The target is a carboxymuconolactone decarboxylase-like domain-containing protein.

Target sequence: MALIQLSDCGSSPFERLLGHAPKILEDWSRLESGFFQSSTFNPDFLEQVRRALAFNNQCQYCMAKAGPPDQNSGDNRLIEALRFANKFSISNLVDEKEIVRLKSYFSEAELVELIAFCSFISASQRVGAVLGLKEASVYIK

Starting binder sequence: GLISKDEAKRAYLDHLAFVDKNFLEDETDEAVVDAFMDTLEKNPLMELIWYKGKNPDATDDDLEEVREFQERALRRFRRRVYRRLRRLQQ

A model of the two together, with the target as the first chain:
């Protein structure tokens, strides 16, 4: 069971946590849609990055639903994004050298959006983690 | 839908291999190795959580088998990583 009773506002358990503040939920959801609708990265690419962040951030809810990222992909841009997501989520290991490396794989616009996405997803996962959100089969009855 | 115990075990080995190849195999800064290793040791066994999520009827014995595999794999991985780190620092 999450540490806060789920509200009646929102459809998913995560949304129902944020639904205690409906205006915040609305804006949060709109930003999420913005990433997946921006066309900078296709949604499947972003889903793989989300999986890498969930894995390293112990998002049990996300991991139970989606599973691990495809770490054996032949797509070098995806592998580099997954490398970044791992460093981003672990002990602030991202520094200037990592940014310089990424610029050989991503345009500046792509890199800014990737970093913003990682930050946004990590914020979502932190809210869930702090409030004890778990996969539905663990606590819904 | 459903995934097998072997698929969960393989996914964990793939994750360890990914971390090793991309961050650890040529790393000589012990603090960086410690940070990745600490994260692996402190995080729950995420592939076990995935397995449980995809197999809600999995028995406690099934879950224990996957958990024990992942713990053994991490112990072996840790030993190999630090042994290699010591050699690179010489």

All structures and outcomes here are computed predictions, plausible but untested by experiment.

## Step 1

Problem: Relative to the starting design, would Ala11Arg with Phe23Leu be expected to raise or lower binding?

Solution: Neither; binding likely stays about the same, and the starting design remains the incumbent. On the binder's first helix, Leu23 covers target Arg83, Asn86 and Lys87 as phenylalanine did. Arg11 makes fuller contact with target Pro68, but binder Lys54 loses its hydrogen bond to the backbone of target Lys65.

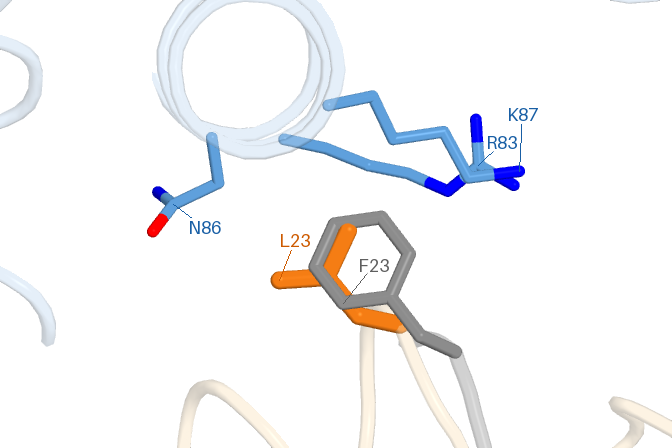
Phe23Leu beside target Arg83, Asn86 and Lys87, with the old side chain gray, the new one orange and target residues blue. In every panel, a dashed line is a polar contact in that particular model; the text counts only contacts that most of the models share.

## Step 2

Problem: Would you expect Phe18Gln with Ile49Leu to help the binder engage the target?

Solution: No, they should hinder it greatly. In the incumbent, Phe18 lies against target Gln71, Ile79, Leu82 and Arg83, while Ile49, on the second helix, meets target Gln60 and Ala64. The variant cannot be placed reliably. Polar glutamine plausibly suits the greasy Ile79 and Leu82 poorly, though either swap could be responsible.

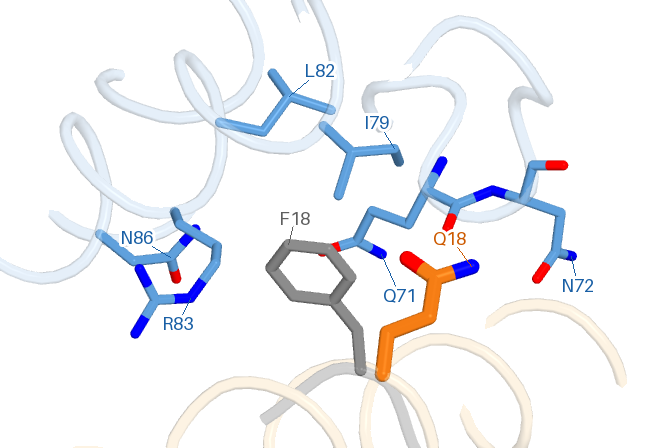
Phe18Gln overlaid on the earlier pose, near target Gln71, Ile79, Leu82 and Arg83.

## Step 3

Problem: What happens to binding if we go with Pro44Ala, Glu47Leu and Trp50Pro?

Solution: Predicted binding gets weaker, and the variant's placement is uncertain. In the incumbent, Pro44 has no stable contact, Glu47 rests on target Phe55, and Trp50 covers target Met63, Gly67 and Pro68. Proline at 50 removes a broad ring and may also distort the second helix.

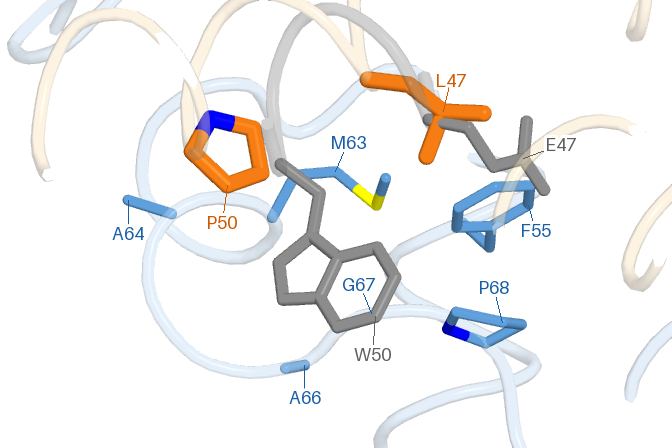
Trp50Pro and Glu47Leu near target Phe55, Met63, Gly67 and Pro68.

## Step 4

Problem: Do Phe23Asn and Thr39Asn make this a weaker binder?

Solution: No, a far stronger one is predicted, and it becomes the incumbent. Where phenylalanine only packed, Asn23 hydrogen-bonds to target Asn86 and the backbone of target Arg83. On the second helix, Thr39 only grazed target Asn56 and Ile90; Asn39 hydrogen-bonds to the former and rests on the latter. Small amides seem to suit these polar partners, though the swaps' shares cannot be separated here.

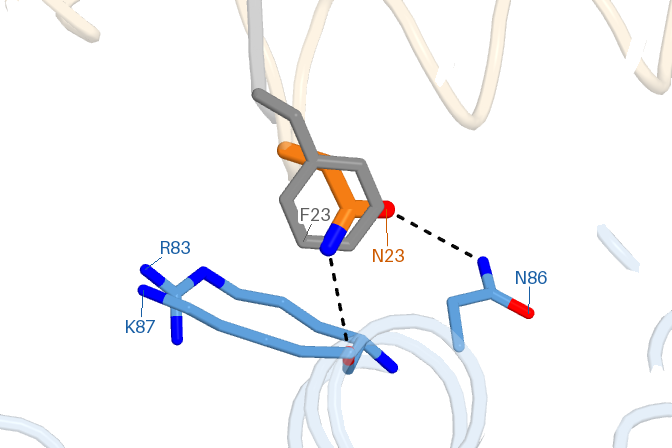
Phe23Asn beside target Arg83, Asn86 and Lys87.

## Step 5

Problem: Could you check whether Glu47Ile with Ile49Val gives the target a stronger partner than the incumbent?

Solution: Yes, a stronger partner is predicted, and both swaps carry forward. Ile47 replaces a charged side chain against target Phe55, probably a better match for that nonpolar ring. The smaller Val49 keeps target Gln60 and Ala64 and adds Met63 and Ile140. Binder Leu45 also reaches target Ile140, and binder Met46 gains target Gln58 and Gln60, suggesting a closer fit of the second helix.

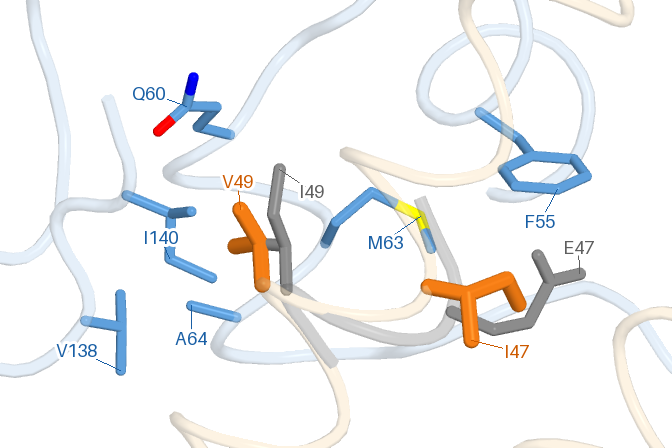
Ile49Val and Glu47Ile among target Phe55, Gln60, Met63, Ala64 and Ile140.

## Step 6

Problem: Relative to the incumbent, would Leu13Ala with Met37Ile be expected to raise or lower binding?

Solution: Neither; binding is likely much the same, so the incumbent stays. Neither position, on the first and second helices respectively, touches the target consistently before or after, which may explain the tolerance.

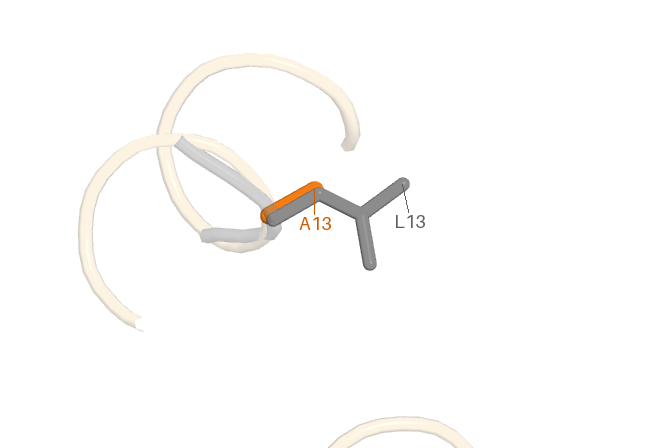
Leu13Ala, with no target residue near enough to draw.

## Step 7

Problem: Would you expect Asp14Arg with Asn23Leu to help the binder engage the target?

Solution: No, they should hinder engagement. On the first helix, Asp14 hydrogen-bonds to target Asn72, which arginine only brushes. Leu23 packs against target Arg83, Asn86 and Lys87, but its side chain cannot make asparagine's hydrogen bonds. Lost polar pairing at either site could explain the decline.

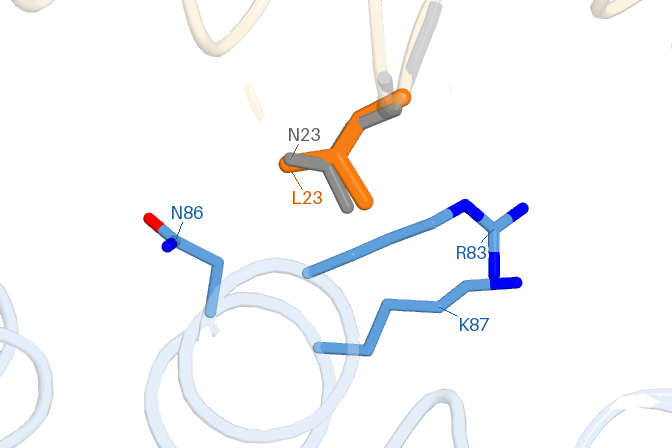
Asn23Leu beside target Arg83, Asn86 and Lys87.

## Step 8

Problem: What happens to binding if we go with Asn39Val and Trp50Tyr?

Solution: Modelled binding gets weaker. The swapped residues' own contacts do not explain it: Val39 keeps target Ile90 and adds packing against Asn56, while Tyr50 keeps target Gly67 and Pro68. However, binder Leu45 leaves target Ile140, and binder Met46 leaves target Gln58 and Gln60, so the helix may sit less snugly.

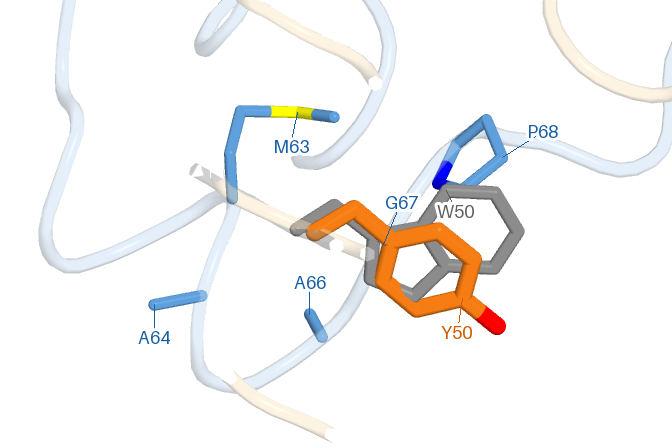
Trp50Tyr near target Met63, Gly67 and Pro68.

## Step 9

Problem: Do His15Tyr, Phe18Ala and Lys52Ala make this a weaker binder?

Solution: Yes, far weaker by prediction. Ala18 retains only target Gln71, giving up Ile79, Leu82 and Arg83. Nearby, Tyr15 stays on target Phe55 and adds Pro69, but trades histidine's hydrogen bond to target Gln71 for one to Asn56. Ala52 loses target Val138, and binder Asp14 loses its bond to target Asn72. Uncovering the hydrophobic patch beneath Phe18 is a likely contributor.

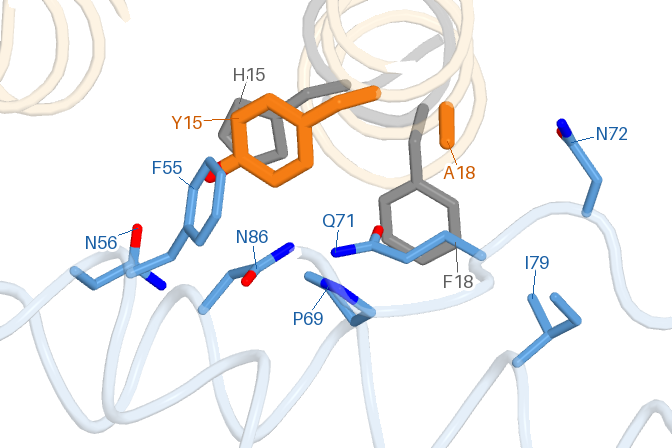
His15Tyr and Phe18Ala among target Phe55, Asn56, Pro69, Gln71 and Ile79.

## Step 10

Problem: Could you check whether Asp14Asn with Phe36Glu gives the target a stronger partner?

Solution: No, a much weaker one is predicted. On the second helix, Phe36 spans target Asn86, Lys87 and Ile90, whereas glutamate meets only target Leu93, probably a poor neighbor for a charge. Asn14 fails to keep the hydrogen bond to target Asn72, and binder Asn23 loses its bond to target Asn86.

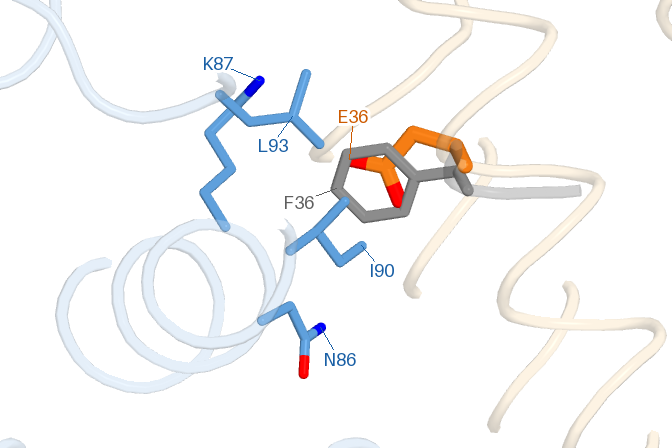
Phe36Glu near target Asn86, Lys87, Ile90 and Leu93.

## Step 11

Problem: Would Asp14Tyr, Asn43Ile and Leu48Phe be expected to raise or lower binding relative to the incumbent?

Solution: Lower it, most likely. Tyr14 forfeits the hydrogen bond to target Asn72. Ile43 lies on target Phe55 as asparagine did, while Phe48 loses leucine's glancing contact with target Ile140. Binder Leu45 and Val49 also part from target Ile140 and Met63 respectively, so the cost may be spread over both helices.

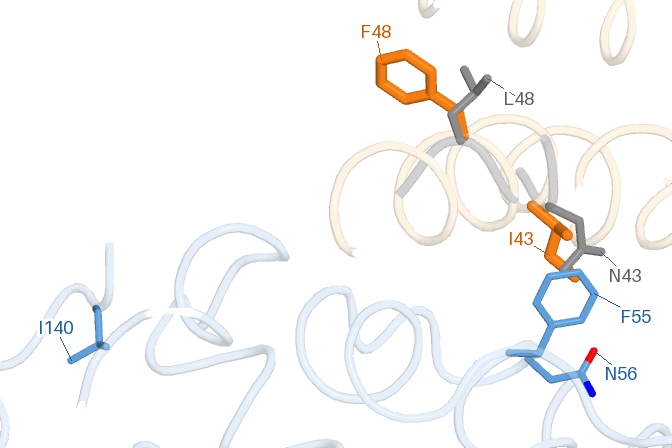
Asn43Ile and Leu48Phe with target Phe55, Asn56 and Ile140.

## Step 12

Problem: Would you expect Asn39Ala with Trp50Gln to help the binder engage the target?

Solution: No, they should hinder it severely. The incumbent's Asn39 touches target Ile90, and its Trp50 lies over target Gly67 and Pro68. The variant has no dependable pose to inspect, but flexible, polar glutamine may be a poor substitute for a flat ring on this loop.

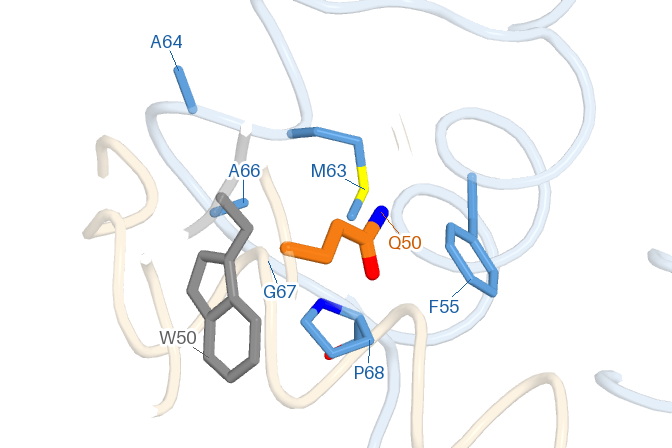
Trp50Gln overlaid on the earlier pose, near target Met63, Gly67 and Pro68.

## Step 13

Problem: What happens to binding if we go with Asn39Thr, Pro44Ile and Gly53Ala?

Solution: Predicted binding improves greatly, making this the incumbent. Position 39 returns to threonine, now packed against target Asn56 as well as Ile90, so asparagine there is not essential. Ala53 sets a methyl group on target Ala64, which glycine hardly reached. Ile44, like proline, has no lasting target contact. Replacing proline and glycine may steady the second helix, though no swap can be credited alone.

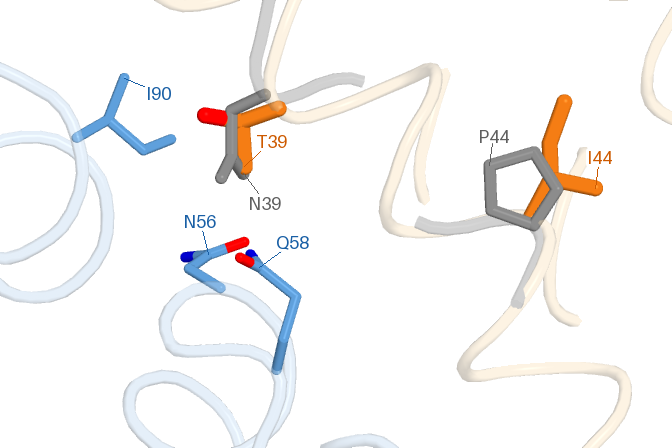
Asn39Thr and Pro44Ile with target Asn56, Gln58 and Ile90.

## Step 14

Problem: Do Asn22Leu, Leu63Phe and Arg67His make this a weaker binder?

Solution: No, computed binding is about unchanged, and the incumbent stays. Leu22 adds contact with target Ile79 and keeps the hydrogen bond to target Arg83, which uses the binder's backbone. On the third helix, Phe63 and His67 lose their predecessors' contacts with target Tyr139 and Lys141. These changes may cancel, or each may matter little.

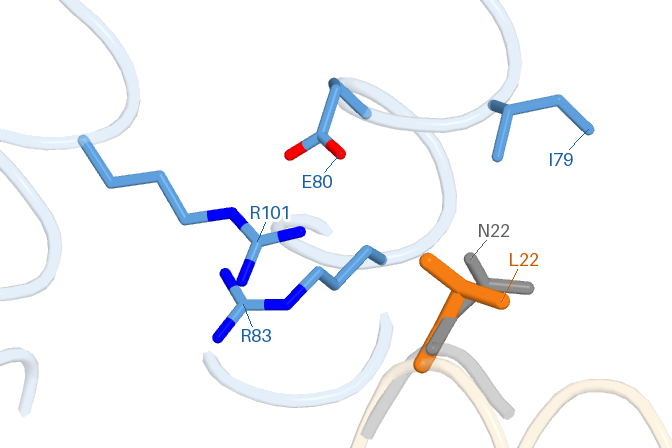
Asn22Leu near target Ile79, Glu80 and Arg83.

## Step 15

Problem: Could you check whether Phe18Tyr, Met46Ile and Arg67Ile give the target a stronger partner?

Solution: No, a far weaker one is predicted, with no trustworthy placement. The incumbent's Met46 nestles among target Phe55, Gln58, Gln60 and Met63, where branched isoleucine may fit badly. Tyr18 adds a hydroxyl to a ring that sat against target Gln71, Ile79 and Leu82, and Ile67 replaces an arginine that touched target Lys141. Any of these could contribute.

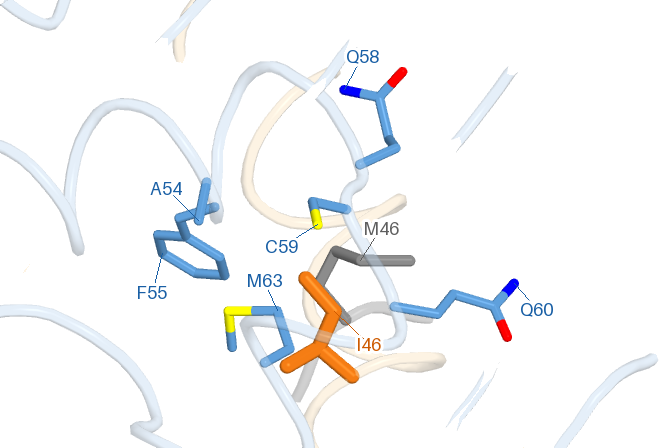
Met46Ile overlaid on the earlier pose, among target Phe55, Gln58, Gln60 and Met63.

## Step 16

Problem: Relative to the incumbent, would Ala35Gly with Leu45Ile be expected to raise or lower binding?

Solution: Neither; binding would likely stay level, and the swaps are not kept. Binder position 35 only skims target Ile90 either way. Leu45 just brushed target Gln60, whereas Ile45 packs against target Ile140, and binder Asn43 gains a hydrogen bond to target Asn56. The contacts do not explain the lack of gain; glycine's flexibility in the helix may offset them.

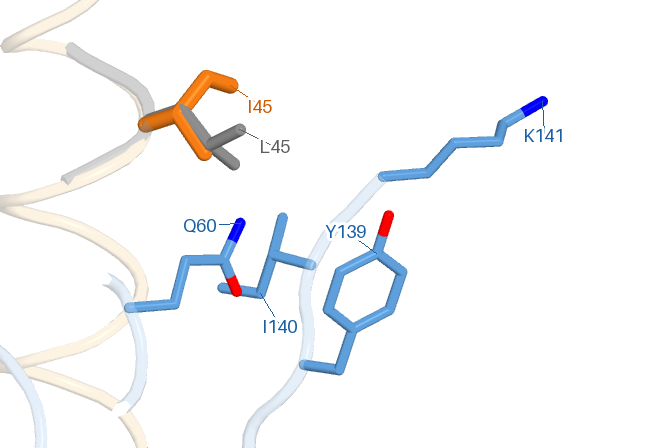
Leu45Ile near target Gln60, Tyr139, Ile140 and Lys141.

## What the target wants

The best design comes from step 13 and is predicted to bind far better than the start. It carries Phe23Asn, Pro44Ile, Glu47Ile, Ile49Val and Gly53Ala.

Final binder sequence: GLISKDEAKRAYLDHLAFVDKNNLEDETDEAVVDAFMDTLEKNILMILVWYKAKNPDATDDDLEEVREFQERALRRFRRRVYRRLRRLQQ

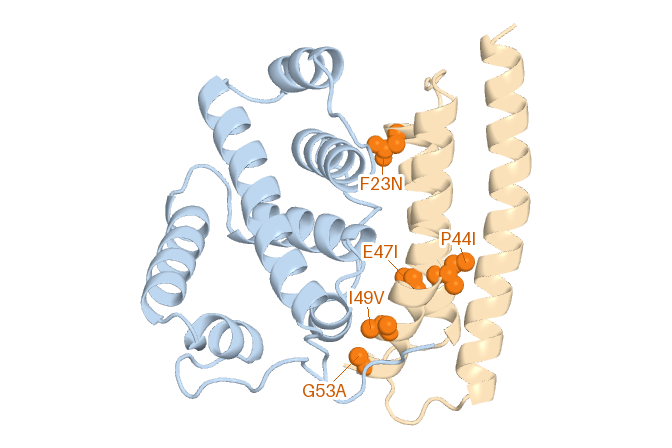
The final complex, with the target pale blue, the binder pale orange and side chains that differ from the start as orange spheres.

Because the swaps come in groups, preferences at single positions are inferences. On the binder's first helix, the predictions favor Phe18 against target Ile79 and Leu82, flanked by hydrogen-bonding side chains: Asp14 to target Asn72, His15 to target Gln71, and Asn23 to target Asn86 and the Arg83 backbone.

On the second helix, they favor mostly nonpolar side chains sized to their sites. Aromatic Phe36 covers target Asn86 and Ile90, and Trp50 covers target Gly67 and Pro68. Flexible Met46 fits by target Phe55 and Met63, Ile47 also meets Phe55, and compact Val49 and Ala53 face target Ala64.

The predictions tolerate the swaps tried at binder positions 13 and 37, away from the target, and at 63 and 67 on the third helix. They favor designs that avoid shrinking the interface aromatics or making them polar, giving up the hydrogen bonds of Asp14 and Asn23, or having proline or glycine in the binder's helical stretch from 44 to 53.